Our target is a RelE/ParE family toxin from a type II toxin-antitoxin system, or possibly one domain of it. Its site spans helices, strands and loops, mixing hydrophobic side chains with charged ones, many of them basic.

The target sequence: MASIIWTTLAKSDLKEIFKYIARDSLYYGESFVKKIQYETKKLKDFPKMGRIVPEFNDENLREIIFQNYRIIYKIRDEEVAILTIFHLARIIKFIK

Our starting point, an 84-residue minibinder: MSVEELISLFVKAASKSKADLRFALRYLEEWAKENAKKLSEEEIEKFLFVIRVFESELEDEEEEETEEELEEDIDEAMKKKKKQ

Predicted complex (target, then binder):
């Protein structure tokens, strides 16, 4: 059984997701964030359940797709590191 | 060279060491800045994604949080939002 760790970037991503959704619904924001956490906990038992990230050629760099989010993680020795949670609409923020 | 070919080359280089990863990140960021107007939305998405993954992999492992620490921080943030 692998342990789960989170990078500071992944934690920041999760907080930003909560803040964004909570502007419209605090309840849905809380529910959505808890669902993401629930999905990542499955990786303790099934670290290879996600698909290999197609942009990288690395068997240990995988993702879970949850709605419009890519939950990116890396399999390490006896742990899984959640690296980032990436939303497709983030493109607009980069162009500036 | 295509965007996908460029990313593939830097992904391969970055796998060798953290120093190579830092170099790859800086080069990709500079390249994207100089060429952003020429890129499609799909190409920009790929650059943003790859950059985010590199940034996260460059973090010091000492700053990483356990699942319990994450849950406490997230719960605290949600409670603060409810009080507003």
């Amino acid at each position: 059984m692998a342990s789960i760790i989170w990078t500071t970037l992944a934690k920041s991503d999760l907080k930003e997701i909560f803040k964004y959704i909570a502007r419209d619904s605090l309840y849905y924001g809380e529910s959505f964030v808890k669902k993401i956490q629930y999905e990542t906990k499955k990786l303790k038992d099934f670290p290879k359940m996600g698909r290999i990230v197609p942009e990288f050629n690395d068997e240990n760099l995988r993702e879970i797709i949850f709605q419009n989010y890519r939950i990116i993680y890396k399999i390490r020795d006896e742990e899984v590191a959640i690296l980032t949670i990436f939303h497709l609409a983030r493109i607009i923020k980069f162009i500036k | 060279m295509s965007v996908e070919e460029l990313i593939s080359l830097f992904v391969k280089a970055a796998s060798k060491s953290k120093a190579d990863l830092r170099f790859a990140l800086r080069y990709l960021e500079e390249w994207a800045k100089e060429n952003a107007k020429k890129l499609s939305e799909e190409e920009i998405e790929k650059f943003l994604f790859v950059i985010r993954v590199f940034e996260s992999e460059l973090e010091d492992e000492e700053e990483e949080e356990t699942e319990e620490e994450l849950e406490e921080d997230i719960d605290e943030a949600m409670k603060k939002k409810k009080k507003q």

Every structure and binding outcome here is a computer prediction, not an assay measurement. Each round edits the binder and compares it with the baseline, the best design so far.

## Round 1: Phe49 and Glu57

We begin with Phe49→Gly and Glu57→Ile. In the binder's third helix, Phe49 rests against the target's Val53, Glu55, Phe56, Arg70, Ile72 and Phe86, while Glu57 forms a salt bridge with target Lys74.

If we introduce both, we see far looser predicted binding. The model cannot place the binder reliably, so we have no new contacts to inspect. Losing a large hydrophobic side chain and a charge pair together is plausibly too much.

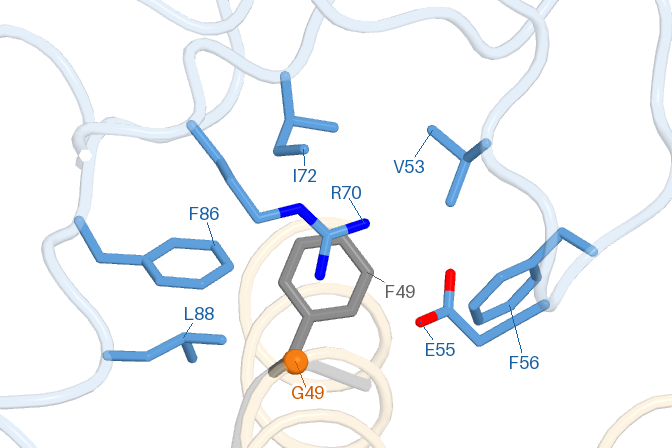
Phe49→Gly near target Phe56, Ile72 and Phe86, with the old side chain gray, the new orange and the target's residues blue. The close-ups each come from a single predicted structure, whose polar contacts are dashed; the text follows the consensus of the predictions, so the two can differ.

## Round 2: Ala36 and Phe49

Next come Ala36→Ile, at a second-helix position without steady target contact, and Phe49→Leu, in that same broad patch.

The pair boosts predicted affinity, and we carry both edits forward. Ile36 reaches target Ile95, while Leu49 keeps target Glu55, Ile72 and Phe86. The added hydrophobic contact may help, or leucine may fit more comfortably; we cannot separate the two.

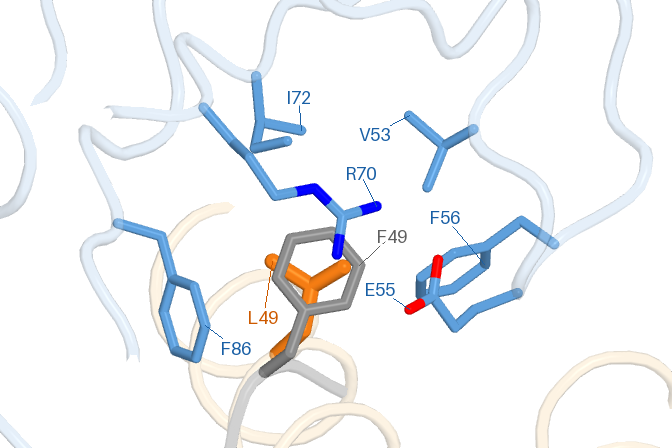
Phe49→Leu beside target Glu55, Ile72 and Phe86.

## Round 3: Asp60 and Glu61

In the binder's long loop we try Asp60→Ala and Glu61→Asp. Asp60 has no regular partner, and Glu61 pairs with target Arg76.

Applied to the baseline, these edits strongly disfavor predicted binding. Ala60 only grazes target Thr7 and Arg76, and Asp61 loses the salt bridge, probably because aspartate is one carbon shorter. Binder Glu59 also loses contacts with target Thr7 and Thr8.

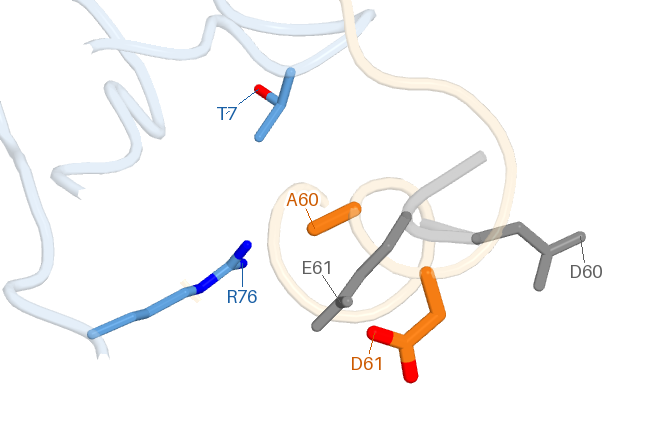
Asp60→Ala and Glu61→Asp near target Thr7 and Arg76.

## Round 4: Glu59 and Glu71

Now take Glu59→Gln and Glu71→Tyr. Loop residue Glu59 lies against target Thr7 and Thr8, hydrogen bonding to Thr8 and the backbone of Thr8 and Leu9. Glu71, in the fourth helix, pairs with target Lys41.

Upon these edits, the complex is predicted to form less readily. Gln59 keeps the backbone bonds but drops the other bond to Thr8, and Tyr71 turns to target Val33 and Gln37. Neutral contacts apparently do not repay the lost charges.

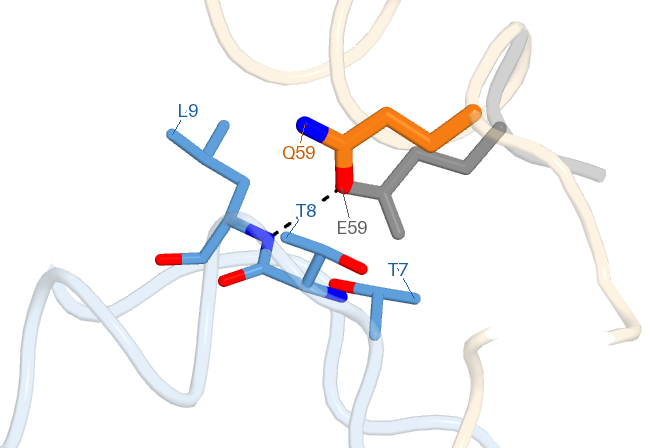
Glu59→Gln beside target Thr7, Thr8 and Leu9.

## Round 5: Val11 and Ala32

Here we have Val11→Ile and Ala32→Leu. Val11, in the first helix, touches target Phe56; Ala32, in the second, has no steady target contact.

Swapped into the baseline, the changes boost predicted binding, and both stay. Ile11 still meets Phe56, and Leu32 gains no partner, so the contacts offer little explanation. Larger hydrophobic side chains might fill out the binder's own packing.

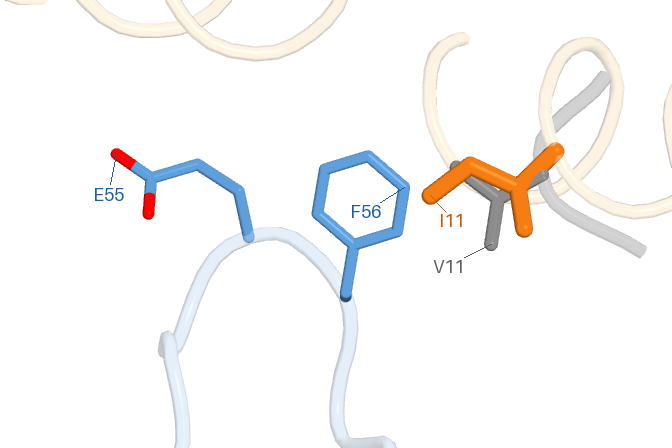
Val11→Ile near target Glu55 and Phe56.

## Round 6: Glu71 and Lys81

We turn to the fourth helix with Glu71→Met and Lys81→Met. Glu71 pairs with target Lys41, and Lys81 lies across target Phe18, Ala22 and Leu26.

Against the target, this makes for a much worse predicted binder. Met81 keeps the same neighbors, but Met71 trades its salt bridge for target Val33 and Gln37. Binder Glu67 also loses target Lys44, so weakened charge pairing is a likely contributor.

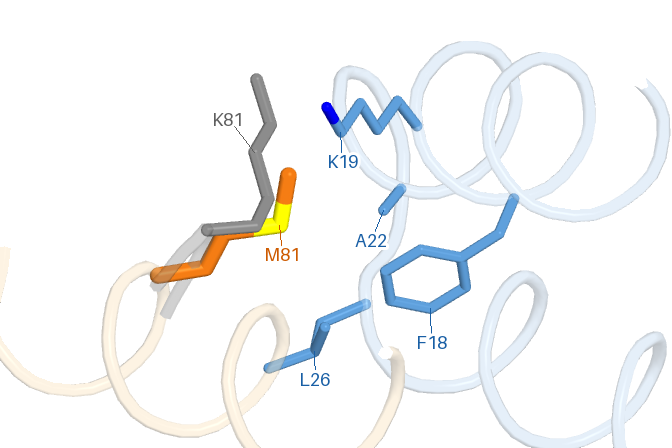
Lys81→Met beside target Phe18, Ala22 and Leu26.

## Round 7: Glu45 and Leu70

Consider Glu45→Tyr and Leu70→Glu. Third-helix Glu45 sits against target Phe86 and Leu88, and fourth-helix Leu70 against target Trp6, Lys11 and Gln37.

If we introduce these, predicted binding becomes far looser. The binder shifts, and although Tyr45 adds target Ile91 and a hydrogen bond to Arg70, binder Glu70 has no steady partner. A carboxylate is probably a poor replacement for leucine against a tryptophan ring.

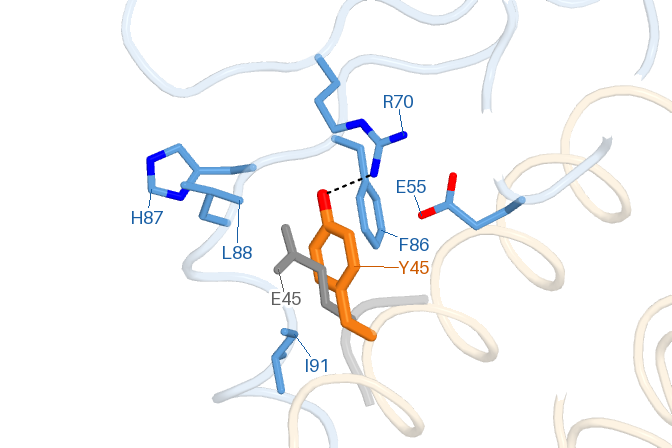
Glu45→Tyr among target Arg70, Phe86, Leu88 and Ile91.

## Round 8: Glu45 and Glu64

Now we combine Glu45→Leu, beside target Phe86 and Leu88, with Glu64→Thr. In the loop, Glu64 lies on target Ile5 and Thr7 and pairs with Arg76, despite the target's like-charged Glu79 nearby.

The pair severely compromises predicted affinity. Leu45 touches target Phe86 and Ile91, while Thr64 loses hold. Short, neutral threonine cannot replace the salt bridge, which may account for some of the loss.

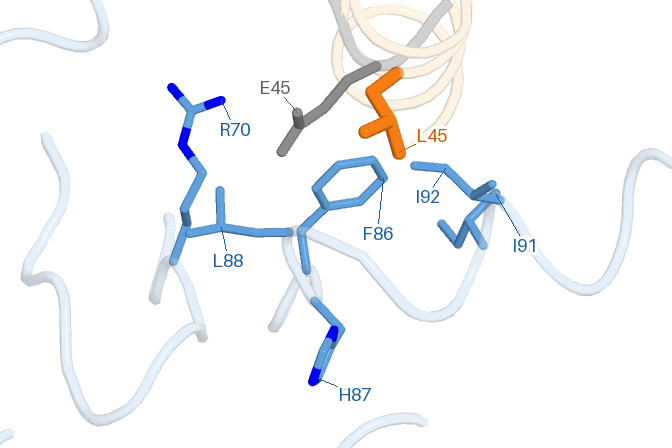
Glu45→Leu near target Phe86, Leu88 and Ile91.

## Round 9: Val53 and Ser56

In the third helix we make Val53→Thr and Ser56→Gly. Val53 touches target Phe56. Ser56 nestles against target Leu9 and Leu83, hydrogen bonding to Thr7 and the Leu83 backbone.

Applied to the baseline, the edits heavily disfavor predicted binding. Thr53 keeps Phe56 and adds target Leu61, but Gly56 scarcely reaches its neighbors. Glycine removes the hydroxyl and tends to loosen helices, and either effect could matter.

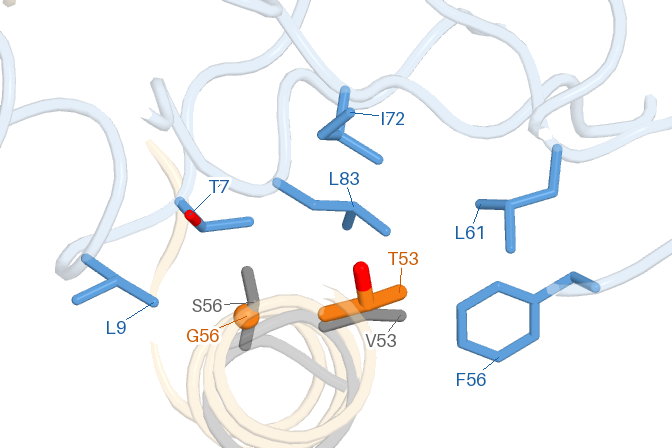
Val53→Thr and Ser56→Gly near target Thr7, Leu9, Phe56 and Leu83.

## Round 10: Glu57 and Glu67

Next are Glu57→Tyr and Glu67→Val. Glu57 pairs with target Lys74, while Glu67, in the fourth helix, touches target Ile4 and pairs with Lys44.

Upon these edits, the modelled complex forms far less readily. Tyr57 only brushes the target, Val67 meets target Lys41, and binder Ser56 loses its hydrogen bonds. Two salt bridges are gone, apparently with little compensation.

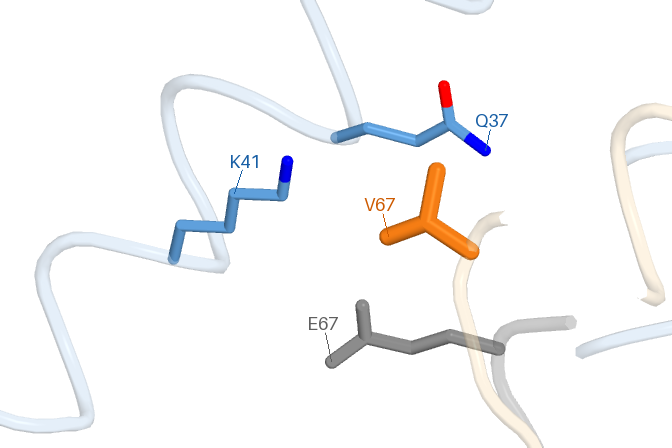
Glu67→Val near target Gln37 and Lys41, with the old binder laid onto the new pose.

## Round 11: Glu29 and Thr66

We now try Glu29→Asn and Thr66→Val. Second-helix Glu29 has no steady target contact, and loop residue Thr66 just skims target Ile4.

Swapped into the baseline, they greatly impair predicted binding. Asn29 remains unengaged and Val66 settles on target Trp6 and Lys11, but the binder moves, costing Glu59 and Glu64 some contacts. Threonine's hydroxyl may help set up the following helix, though that is conjecture.

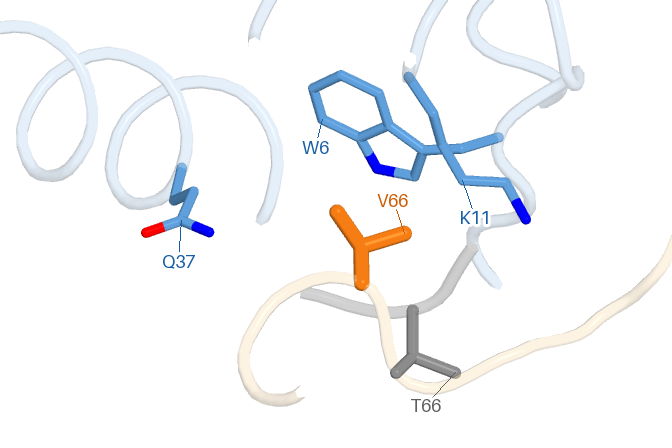
Thr66→Val near target Trp6 and Lys11, with the old binder laid onto the new pose.

## Round 12: Ile11 and Asp73

The edits are Ile11→Trp and Asp73→Trp. Ile11 touches target Phe56, and fourth-helix Asp73 forms a salt bridge with target Lys11.

Against the target, they make for a far poorer predicted binder. Trp11 adds a hydrogen bond to target Asp58, and Trp73 lies on target Lys15. The salt bridge disappears, and binder Ile74 loses target Leu14 and Lys15, suggesting that bulk disturbs the helix's seating.

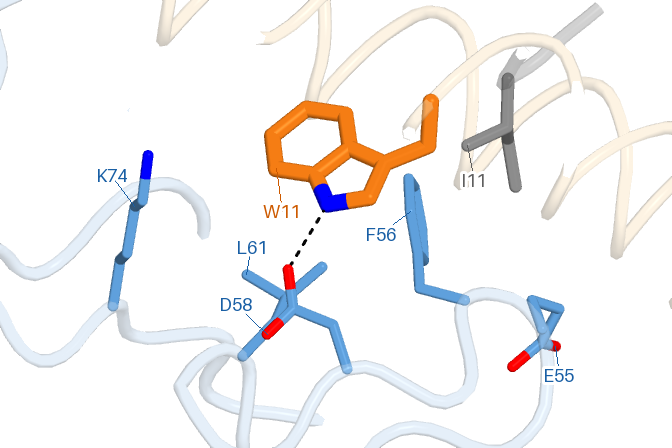
Ile11→Trp beside target Phe56 and Asp58.

## Round 13: Leu32 and Glu64

Take Leu32→Gln, at a position without steady target contact, and Glu64→Gln, beside target Ile5, Thr7 and Arg76.

If we introduce both, we see much looser predicted binding. Gln32 finds no partner. Gln64 keeps its packing but offers Arg76 only a hydrogen bond, and binder Glu61 loses its salt bridge there too. The charge seems valuable, though polar Gln32 could also unsettle the binder.

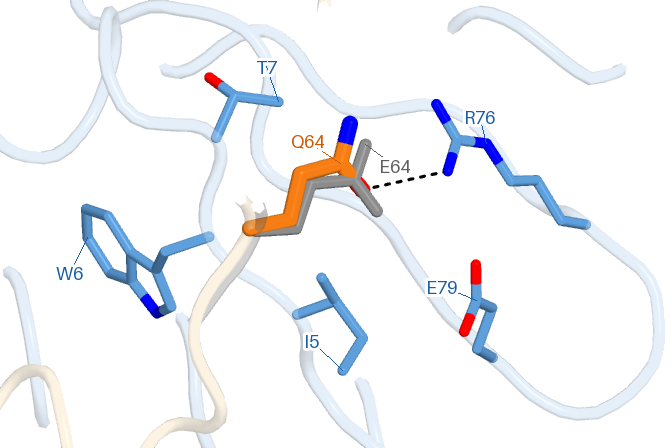
Glu64→Gln near target Ile5, Thr7, Arg76 and Glu79.

## Round 14: Leu49 and Met78

Now come Leu49→Trp and Met78→Trp. Leu49 meets target Glu55, Ile72 and Phe86; fourth-helix Met78 meets target Phe18 and Glu30.

These edits sharply compromise predicted affinity. Trp49 covers the patch the original phenylalanine did, and Trp78 adds target Leu26. Yet binder Ile74 and Lys81 lose contacts, so the big rings may prevent a close fit.

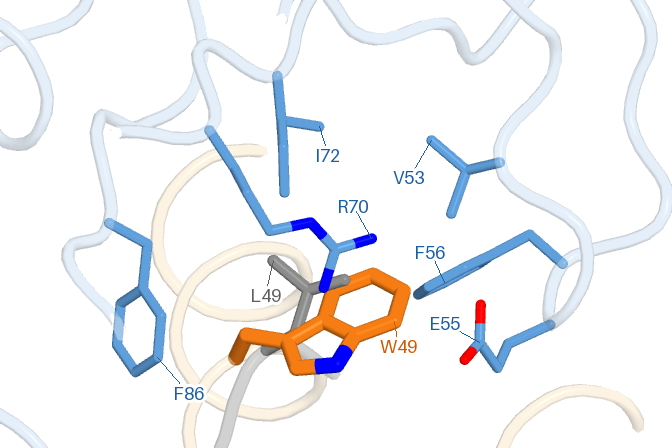
Leu49→Trp among target Val53, Phe56, Ile72 and Phe86.

## Round 15: Glu64 and Ile74

We revisit Glu64→Thr, at the partner of target Arg76, now with Ile74→Met. In the fourth helix, Ile74 rests on target Leu14 and Lys15.

Applied to the baseline, the pair disfavors predicted binding. Met74 extends to target Val33, and Thr64 this time stays on target Ile5 and Thr7. The missing salt bridge is again a likely cost.

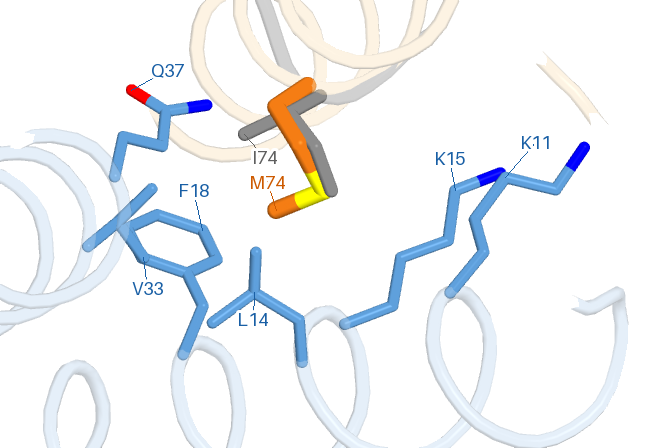
Ile74→Met beside target Leu14, Lys15 and Val33.

## Round 16: Leu48 and Leu49

Here are Leu48→Ala and Leu49→Val. Both third-helix leucines touch target Phe86, with Leu48 also on Ile91, and Leu49 on Glu55 and Ile72.

Upon these edits, the complex is predicted to form about as readily, so we keep the baseline. Ala48 meets target Ile91 and Ile95, and Val49 retains Glu55 and Phe86. This patch seems to tolerate smaller hydrophobic side chains.

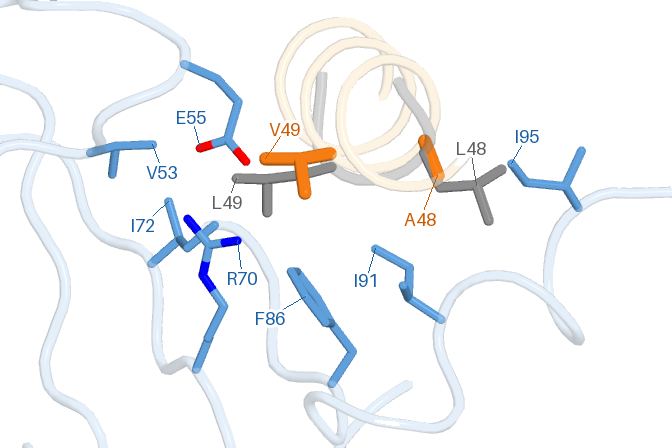
Leu48→Ala and Leu49→Val near target Glu55, Phe86, Ile91 and Ile95.

## Round 17: Glu57 and Asp73

We try Glu57→Ser and Asp73→Ile, at the partners of target Lys74 and Lys11 respectively.

Swapped into the baseline, they badly impair predicted binding. Ser57 hardly reaches target Leu83, and Ile73 rests on target Lys15. Both salt bridges vanish, along with binder Glu67's to target Lys44, which probably explains much of the drop.

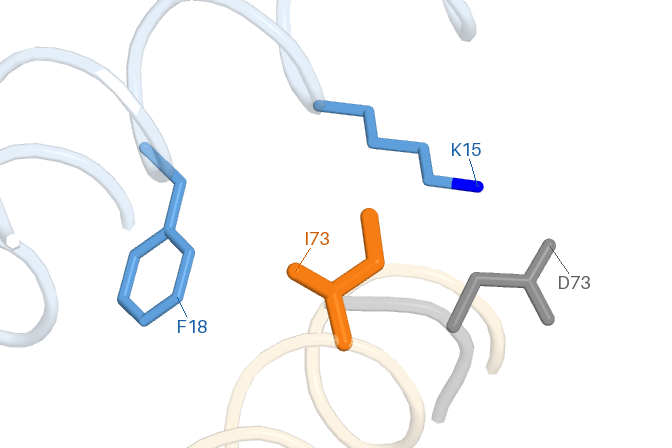
Asp73→Ile near target Lys15 and Phe18, with the old binder laid onto the new pose.

## Round 18: Ile51 and Glu65

Consider Ile51→Thr and Glu65→Ala. Third-helix Ile51 has no steady target contact. Loop residue Glu65 pairs with target Lys11 and shares a backbone hydrogen bond with target Trp6.

Against the target, this makes for an essentially unchanged predicted binder, and neither edit is kept. Thr51 remains unengaged, while Ala65 preserves the backbone bond, which needs no particular side chain. Binder Asp73 still pairs with Lys11, perhaps making the lost bridge dispensable.

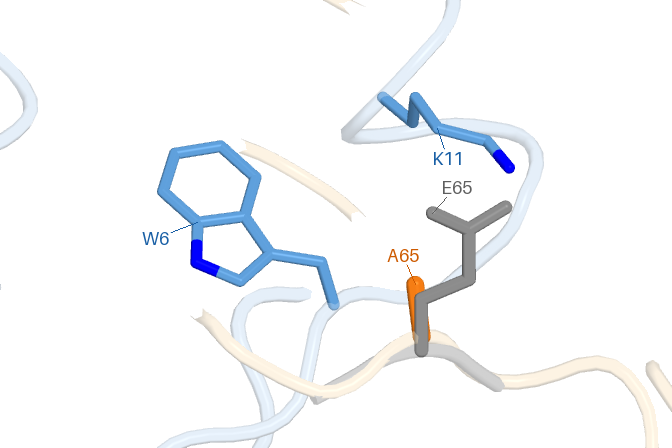
Glu65→Ala beside target Trp6 and Lys11.

## What this target wants

Our best design comes from round 5, carrying Val11→Ile, Ala32→Leu, Ala36→Ile and Phe49→Leu. It is predicted to bind far better than the start, with a confidently modelled interface.

Its sequence: MSVEELISLFIKAASKSKADLRFALRYLEEWLKENIKKLSEEEIEKFLLVIRVFESELEDEEEEETEEELEEDIDEAMKKKKKQ

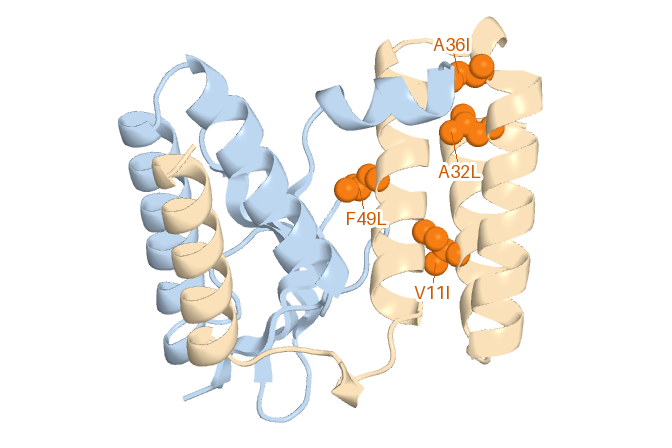
The final complex, with the target pale blue, the binder pale orange and side chains that differ from the start as orange spheres.

Because edits came in pairs, individual preferences remain inferences. The predictions favor moderate hydrophobic side chains: binder Ile11 on target Phe56, Ile36 on target Ile95, and leucines at 48 and 49 around target Phe86, where smaller residues are tolerated. Binder Leu70, Ile74, Met78 and Lys81 supply the fourth helix's packing.

They also favor acids facing the target's basic residues: binder Glu57 to Lys74, Glu61 and Glu64 to Arg76, Glu67 to Lys44, Glu71 to Lys41, and Asp73 to Lys11. Binder Ser56 and Glu59 provide hydrogen bonds around target Thr7 to Leu9, while position 65 seems to need only its backbone.

Finally, the predictions argue against neutralizing or shortening those paired acids, putting glycine in the third helix, and adding bulky aromatic rings, whose new contacts repeatedly come with losses elsewhere.